# Tuning a minibinder against a Rhodobacterales acyl dehydratase

The binder covers a stretch of β-strands and neighbouring loops on an acyl dehydratase from Rhodobacterales. This surface mixes small hydrophobic patches with acidic side chains, histidines and arginines. Our 75-residue minibinder meets it with helix 3, helix 4 and the loop between them.

Target sequence: MLAESLASLDRRVSDWVAVGADRVRGFADTTEDWQFIHLDPERAAETPFGGAIAHGFLTLSLLAPMSDSALVGVFPEAAQRVNYGFDHIRFVAPVPVGARLRAVFLVAEVEEGEGWIDVHWDVTVEIEGANRPALVAQWIVRVYLVGESEGERNEDE

Starting binder: SMVLDEFKKVVDEAIKKNGKADYKEIVDKYLKKGLSKDEIFDVLNERKQSLFESGAFKKDPRVKFVQSAIDRVFQ

Computed backbone of the complex, before any changes:
């Protein structure tokens, strides 16, 4: 059963994702957060950050692709995974523009309902070469199991 | 530091007692003893991750103690 396998899942680690200047600029343009600390390396170098940093929300948004790479083979192909919420989010350390990030996923809880499973992930986003994470979070992903009956037809005989 | 090591021992004892400890008193005491919020958070978060890695869930009293202590740090 999917819920039982999730409850016993060992820690999962995503691929590295680069947070380069072009990605930061694209996020700034999309979200209209053009603060100089993200976009102007020279001015940012004069701040306590010592250089340009990525938006905290950009780091958070990257949980989607990081979960995809970390959780290969964990869910049935037909399962629909929906961002359902967070219990906690803490932005711990600034992410330098140009850094690489990865996420570590641990199961904190599995809840079942009619046709769905909520997975509560304990998530740590690591910065390559850093001692402190970019962020920590408790992320709730709802998994809908709607495709099971469509894809499972056995041929007797 | 010696104060940080003392804090780690107090947290580990609380976890050994199945989370049966006053998280408010512990956090407030070590803030008063000079630990930063970041130092306290880092210790608590590492223990939380260790509990999850060992198979504990968020409803586990040990996890609840650690999470409540984290929440106290930032209230």
């Amino acid at each position: 059963m999917l819920a039982e396998s999730l409850a016993s899942l060992d820690r999962r680690v995503s691929d590295w994702v680069a947070v380069g200047a072009d990605r930061v600029r694209g996020f700034a343009d999309t979200t209209e957060d053009w603060q100089f600390i993200h976009l102007d390396p020279e001015r940012a170098a004069e701040t306590p950050f010592g250089g340009a940093i990525a938006h905290g929300f950009l780091t958070l948004s990257l949980l989607a692709p990081m979960s995809d790479s970390a959780l290969v083979g964990v869910f049935p192909e037909a399962a629909q995974r929906v961002n359902y919420g967070f219990d906690h989010i803490r932005f711990v350390a600034p992410v330098p523009v140009g850094a690489r990030l990865r996420a570590v996923f641990l199961v904190a809880e599995v809840e079942e309902g009619e046709g769905w499973i909520d997975v509560h992930w304990d998530v740590t986003v690591e910065i390559e070469g850093a001692n402190r994470p970019a962020l920590v979070a408790q992320w709730i992903v709802r998994v809908y199991l709607v495709g099971e009956s469509e894809g499972e037809r056995n041929e007797d005989e | 530091s010696m104060v940080l090591d003392e804090f780690k021992k107090v947290v580990d004892e609380a976890i050994k007692k199945n989370g049966k400890a006053d998280y408010k008193e512990i956090v407030d005491k070590y803030l008063k003893k000079g630990l930063s919020k970041d130092e306290i958070f880092d210790v608590l978060n590492e223990r939380k991750q260790s509990l999850f890695e060992s198979g504990a869930f968020k409803k586990d009293p040990r996890v609840k103690f650690v999470q409540s202590a984290i929440d106290r740090v930032f209230q």

All structures and binding effects here are computed predictions, not experimental findings. Every mutation is in the binder, and each mutant is made from the best design so far, the parent sequence.

## 1. F41K, F57Q and F74L

Three binder phenylalanines change at once. Phe41 in helix 3 rests on target Val92 and Val136, Phe57 in the loop on Ala7, Ala108 and Glu109, and Phe74 in helix 4 on Arg90. Judged against the parent sequence, the mutant's predicted hold is far looser.

No reliable binding pose emerges. Removing so much aromatic packing is the likely cause, though no single mutation can be blamed.

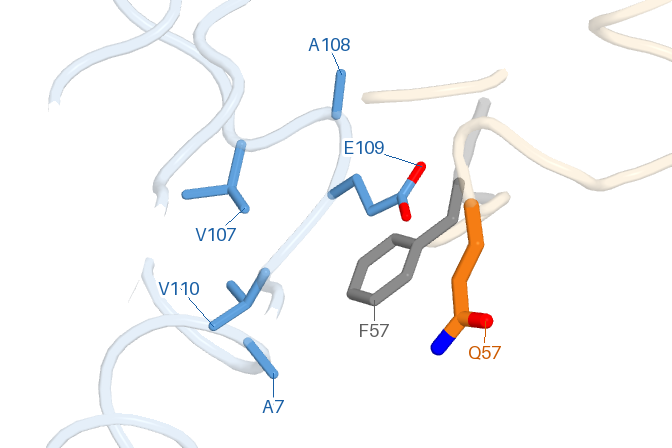
F57Q laid onto the parent's pose, with the old side chain gray, the new one orange, and target residues including Ala7, Ala108 and Glu109 blue. These views use one predicted model apiece and draw its polar contacts as dashes; the text counts only contacts that most of the models share.

## 2. Q49M and F57I

Gln49 in helix 3 hydrogen-bonds to target Thr124, while binder Phe57 covers the patch around target Ala108. Neither parent nor mutant is predicted to be the better binder.

Met49 trades the hydrogen bond for packing against target Val104 and Leu106, and Ile57 only grazes Ala108. Gains and losses may cancel, and the parent stays.

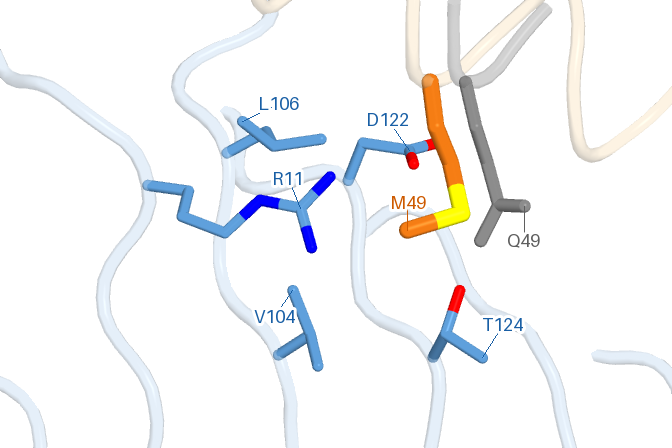
Q49M beside target Val104, Leu106 and Thr124.

## 3. F57L and F74L

Leucines replace Phe57, on the target's Ala108 patch, and Phe74, on its Arg90. Predicted binding holds steady, so neither is kept.

Leu57 still touches target Ala108, and Leu74 lies against Arg90 and Val92, with a backbone hydrogen bond to Arg90. Neither ring seems essential, which casts some suspicion on F41K in the first mutant.

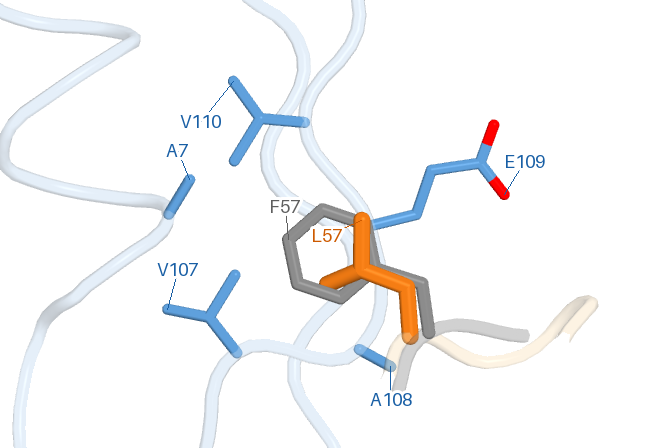
F57L near target Ala7, Ala108 and Glu109.

## 4. F52L and K59M

Phe52 in helix 3 sits on target Leu106, Ala108 and Asp122, and Lys59 in the loop forms a salt bridge with target Glu109. Compared with the parent sequence, the modelled grip is much weaker.

The mutant cannot be placed with confidence. Leucine offers less surface than the ring and methionine has no charge to pair, so either could contribute.

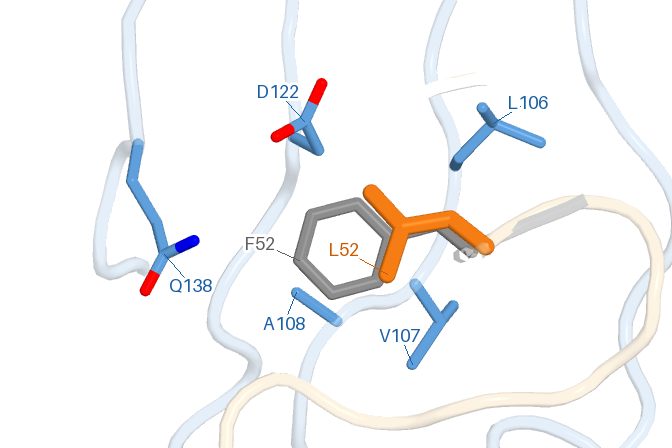
F52L over target Leu106, Ala108 and Asp122.

## 5. D42N, Q49N and K59N

Asp42 in helix 3 pairs with target Arg132, Gln49 bonds to target Thr124, and Lys59 pairs with target Glu109. Of the two designs, the parent is predicted to bind far better.

The mutant finds no convincing pose. Asparagine can sustain neither salt bridge and has less reach than glutamine, so several polar links probably fail together.

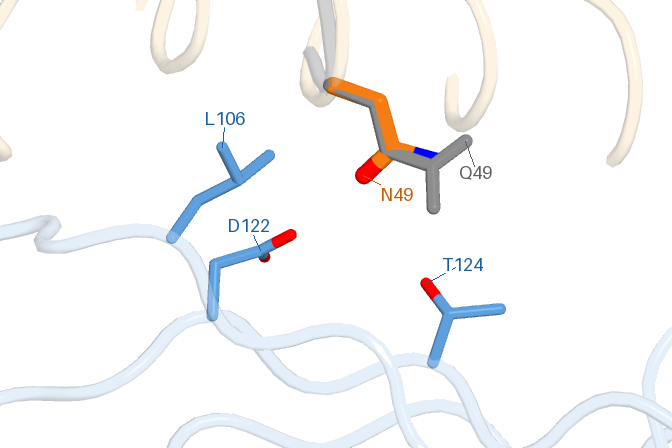
Q49N laid onto the parent's pose, near target Leu106, Asp122 and Thr124.

## 6. K48R and E53D

In helix 3, Lys48 forms a salt bridge with target Asp122, while Glu53 pairs with target Arg11 and leans on Leu106. Computed binding is essentially unchanged, and the parent stays.

Arg48 preserves its bridge. The shorter Asp53 still touches target Leu106 but loses Arg11, while binder Lys58 gains a bridge to target Glu109. The Arg11 pairing appears either dispensable or compensated.

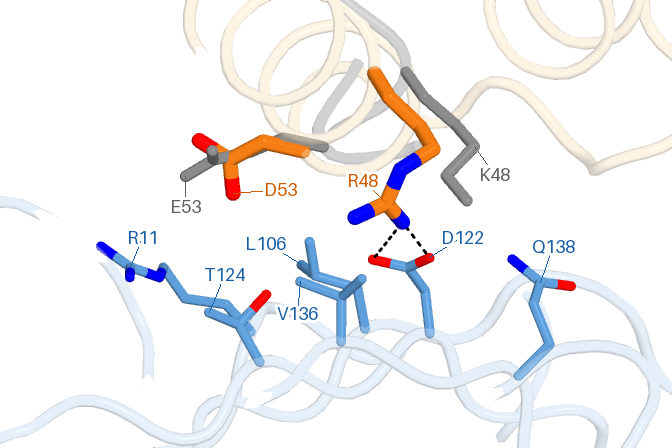
K48R and E53D with target Arg11, Leu106 and Asp122.

## 7. F52R and E53A

Binder Phe52 and Glu53 both touch target Leu106, the ring extending to Ala108 and Asp122 and the acid to Arg11. Against the parent sequence, the expected hold is far looser.

There is no dependable pose to inspect. Since losing the Arg11 bridge is tolerated in mutant 6, I suspect mainly Arg52, which brings a charge onto a largely hydrophobic patch.

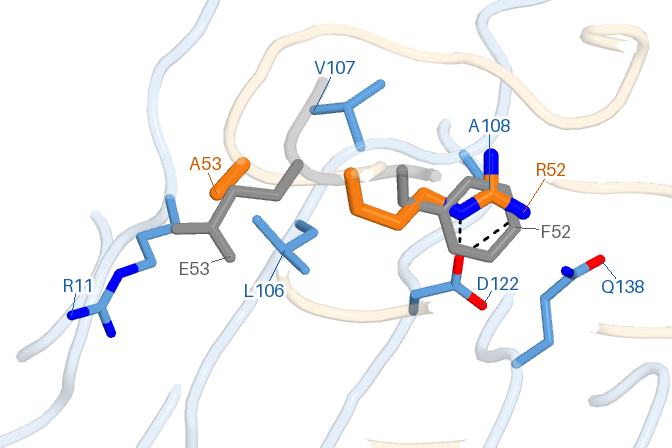
F52R and E53A with target Arg11, Leu106, Ala108 and Asp122.

## 8. E53R and A56M

This reverses the charge of Glu53, the partner of target Arg11, and enlarges Ala56, a loop residue that just brushes target Val107. The better predicted binder is the parent.

Arg53 keeps the contact with target Leu106 but not the bridge, and Met56 adds no real packing. A positive charge near Arg11 may cost more than simply losing the pair.

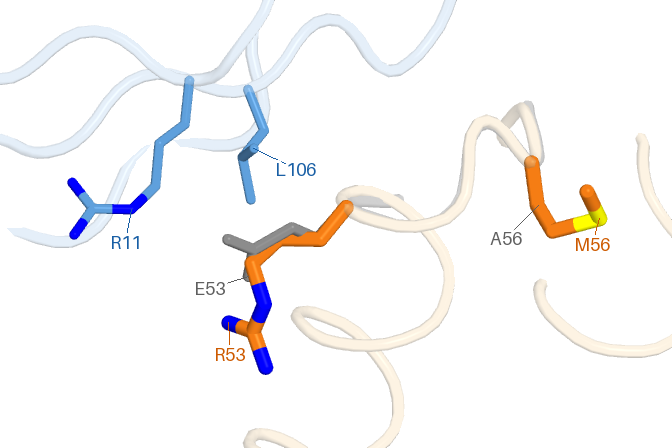
E53R and A56M with target Arg11 and Leu106.

## 9. D38W and N45H

In helix 3, Asp38 forms a salt bridge with target Arg132, and Asn45 scarcely reaches target Val136. Predicted binding improves, and this mutant becomes the parent sequence.

Trp38 lies against target Val92 and Arg132, while His45 hydrogen-bonds to Thr124 and touches Val136. The larger side chains plausibly fill space that was underused, though their contributions cannot be separated.

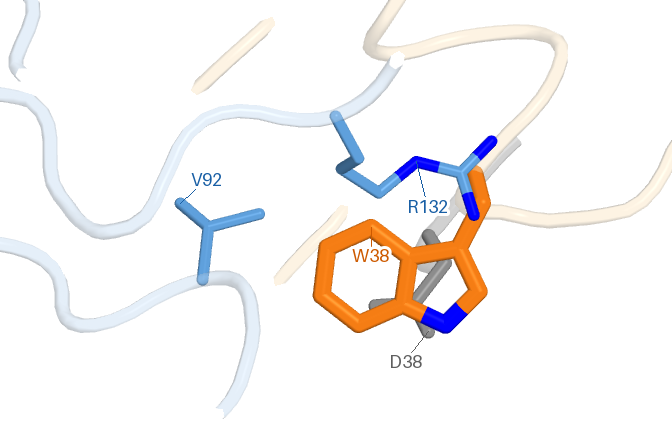
D38W beside target Val92 and Arg132.

## 10. F52L and F74L

Leucines replace Phe52, on target Leu106, Ala108 and Asp122, and Phe74, on target Arg90. Relative to the new parent, the modelled hold is looser.

Both leucines keep those partners, although binder Asp42 loses its bridge to target Arg132. Mutant 3 tolerates F74L and that same loss, so the likelier problem is that Leu52 covers its patch less well than a ring.

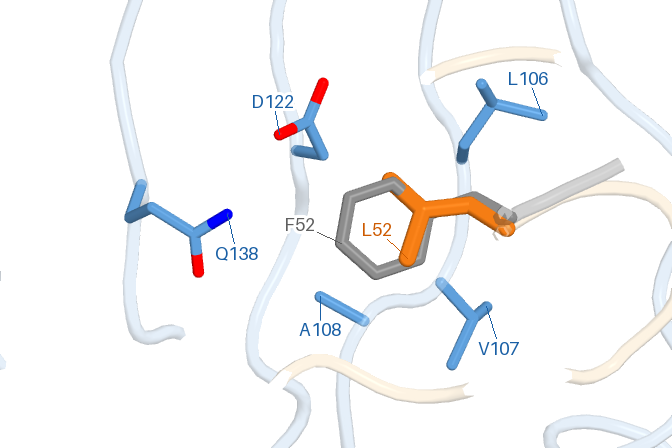
F52L among target Leu106, Ala108, Asp122 and Gln138.

## 11. W38F and F41Y

Trp38 covers target Val92 and Arg132, and Phe41 nestles against target Val92, Pro133 and Val136. Of the pair, the parent is by far the better predicted binder.

The mutant has no trustworthy pose. A tyrosine hydroxyl may suit that nonpolar site poorly, and the smaller ring at position 38 may also give up packing.

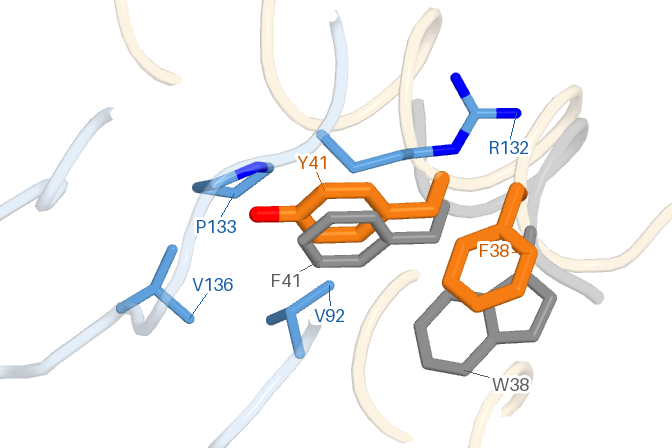
W38F and F41Y with target Val92, Arg132, Pro133 and Val136.

## 12. W38D and F52R

Trp38, on target Val92 and Arg132, reverts to aspartate, while Phe52, on the target's Leu106 patch, becomes arginine. Predicted binding worsens sharply.

The model cannot settle on a pose. Asp38 is compatible with the starting interface, so Arg52, shared with mutant 7, is the stronger suspect.

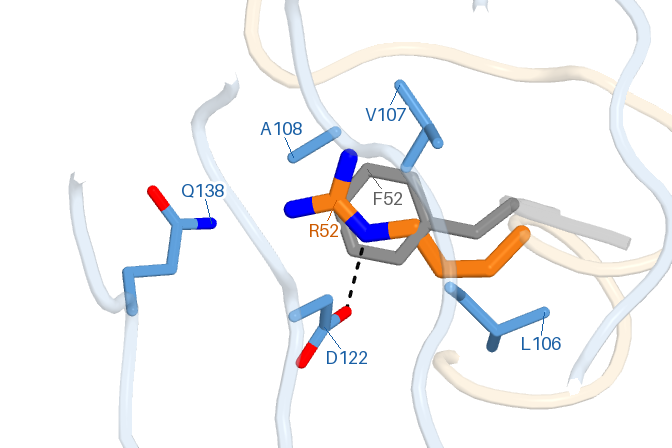
F52R over target Leu106, Ala108 and Asp122.

## 13. F52H and K58Y

Along with Phe52 on the Leu106 patch, this changes Lys58 in the loop. That lysine pairs with target Asp87, hydrogen-bonds to His120 and makes a backbone-to-backbone bond with Ala108. Beside the parent sequence, the computed grip is much looser.

No clear pose results. Tyrosine cannot replace the lysine's charge, and histidine is smaller and more polar than phenylalanine, so both may hurt.

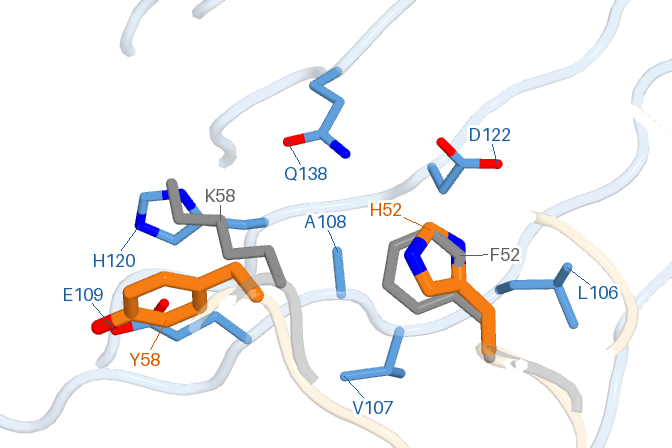
K58Y and F52H laid onto the parent's pose, with target Leu106, Ala108, Glu109 and His120.

## 14. K59D and Q67R

Lys59 pairs with target Glu109, while Gln67 in helix 4 has no stable contact in this parent. The predictions favor the parent by a wide margin.

Asp59 puts a negative charge beside target Glu109, and binder Lys58 loses its bridge to target Asp87. Arg67 does reach target His88, but repulsion at the loop probably outweighs that contact.

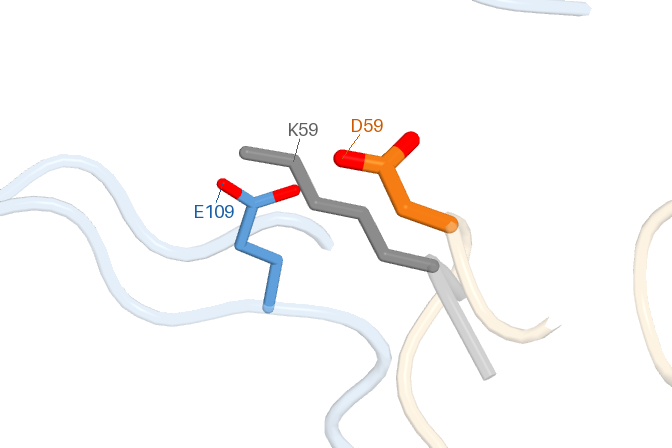
K59D beside target Glu109.

## 15. W38D, F52Y and Q67W

Trp38 lies on target Val92 and Arg132, Phe52 sits on target Leu106, Ala108 and Asp122, and Gln67 lacks a steady partner. Modelled binding improves, and all three mutations carry forward.

Asp38 restores its salt bridge to target Arg132. Tyr52 keeps the ring's packing and adds hydrogen bonds to target Asp122 and Gln138. Trp67 spreads over target His88, Val136 and Ala137 and also bonds to Asp122. Elsewhere, binder Asp71 gains a hydrogen bond to target His88, while binder His45 loses its bond to target Thr124. The gain plausibly comes from rings that both pack and donate hydrogen bonds, though neither is tested alone.

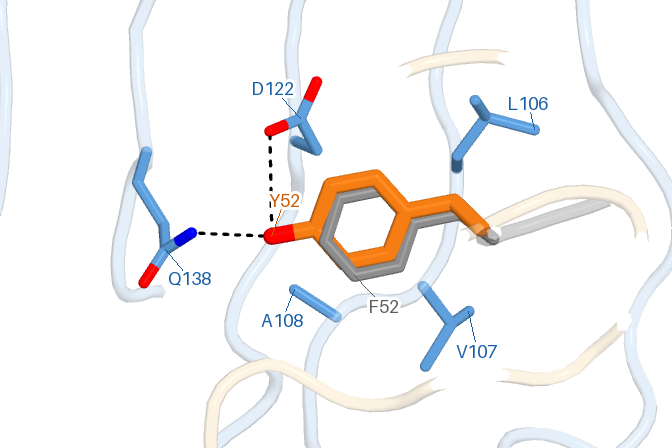
F52Y with target Leu106, Ala108, Asp122 and Gln138.

## 16. E53A, F57K and Q75E

Glu53 contacts target Arg11 and Leu106, Phe57 rests on target Ala7 and Ala108, and the terminal Gln75 skims target Arg90. The predicted hold is neither firmer nor looser, so the parent stays.

Ala53 and Glu75 make no lasting contact, while Lys57 touches target Ala108 and bonds to the backbone of Ala7. The three original side chains seem to contribute little.

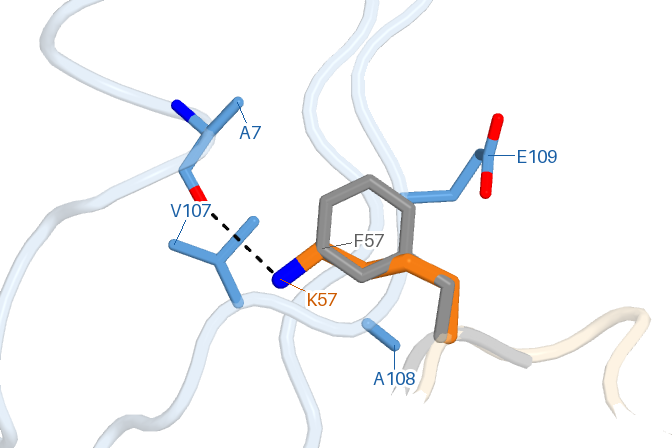
F57K near target Ala7, Ala108 and Glu109.

## 17. F57G and K64V

Phe57 rests on target Ala7 and Ala108, and Lys64 in helix 4 has no persistent target contact. Of the two designs, the mutant is the better predicted binder, and it replaces the parent.

Gly57 hardly touches target Ala108 and Val64 makes no steady contact, so the contacts do not explain the gain. An effect on the binder's own conformation is possible.

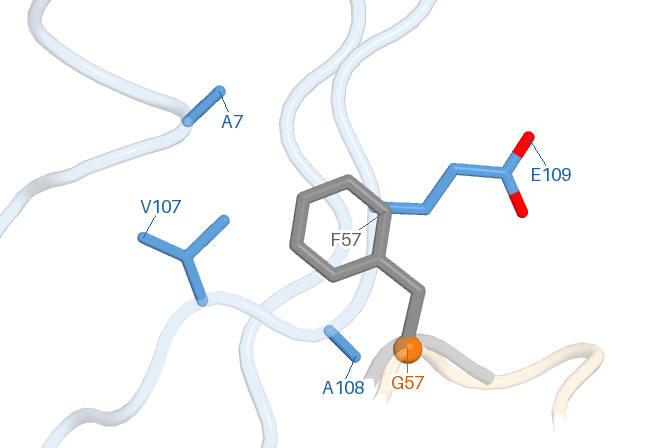
F57G near target Ala7, Val107 and Ala108.

## What the target wants

Mutant 17 is the best design overall, with a confidently modelled interface and far better predicted binding than the start. It carries N45H, F52Y, F57G, K64V and Q67W.

Final binder: SMVLDEFKKVVDEAIKKNGKADYKEIVDKYLKKGLSKDEIFDVLHERKQSLYESGAGKKDPRVVFVWSAIDRVFQ

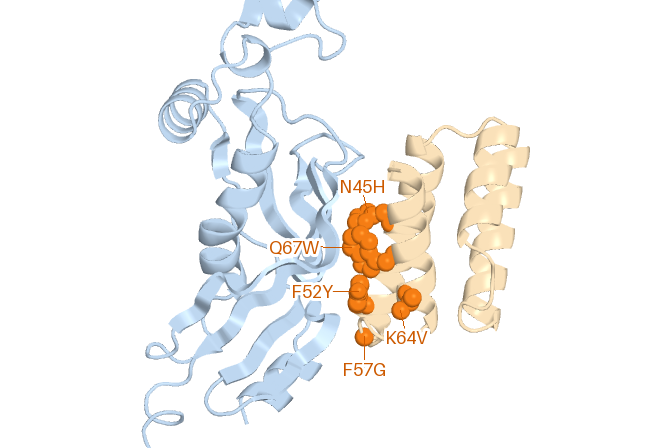
The final complex, with the target pale blue, the binder pale orange and side chains that differ from the start as orange spheres.

The predictions favor aromatic side chains on the target's hydrophobic patches: phenylalanine at binder position 41 against Val92, Pro133 and Val136, tyrosine at 52 over Leu106 and Ala108, and tryptophan at 67 across His88, Val136 and Ala137. In the final model, Tyr52 also hydrogen-bonds to target Gln138, and Trp67 to target Asp122.

Around these rings, they favor complementary charges. Binder Lys48, Lys58 and Lys59 meet target Asp122, Asp87 and Glu109 respectively, binder Asp38 and Asp42 meet target Arg132, and binder Asp71 meets target Arg90. His45 and Gln49 of the binder cover target Thr124. There is some latitude at binder positions 38, 53, 57 and 74, and arginine can stand in at 48.

The predictions disfavor leucine, histidine or arginine at 52, lysine or tyrosine at 41, loss of the lysines at 58 and 59, and like charges facing target Glu109 or Arg11. Every mutant combines mutations, so these preferences remain inferences from the pattern as a whole.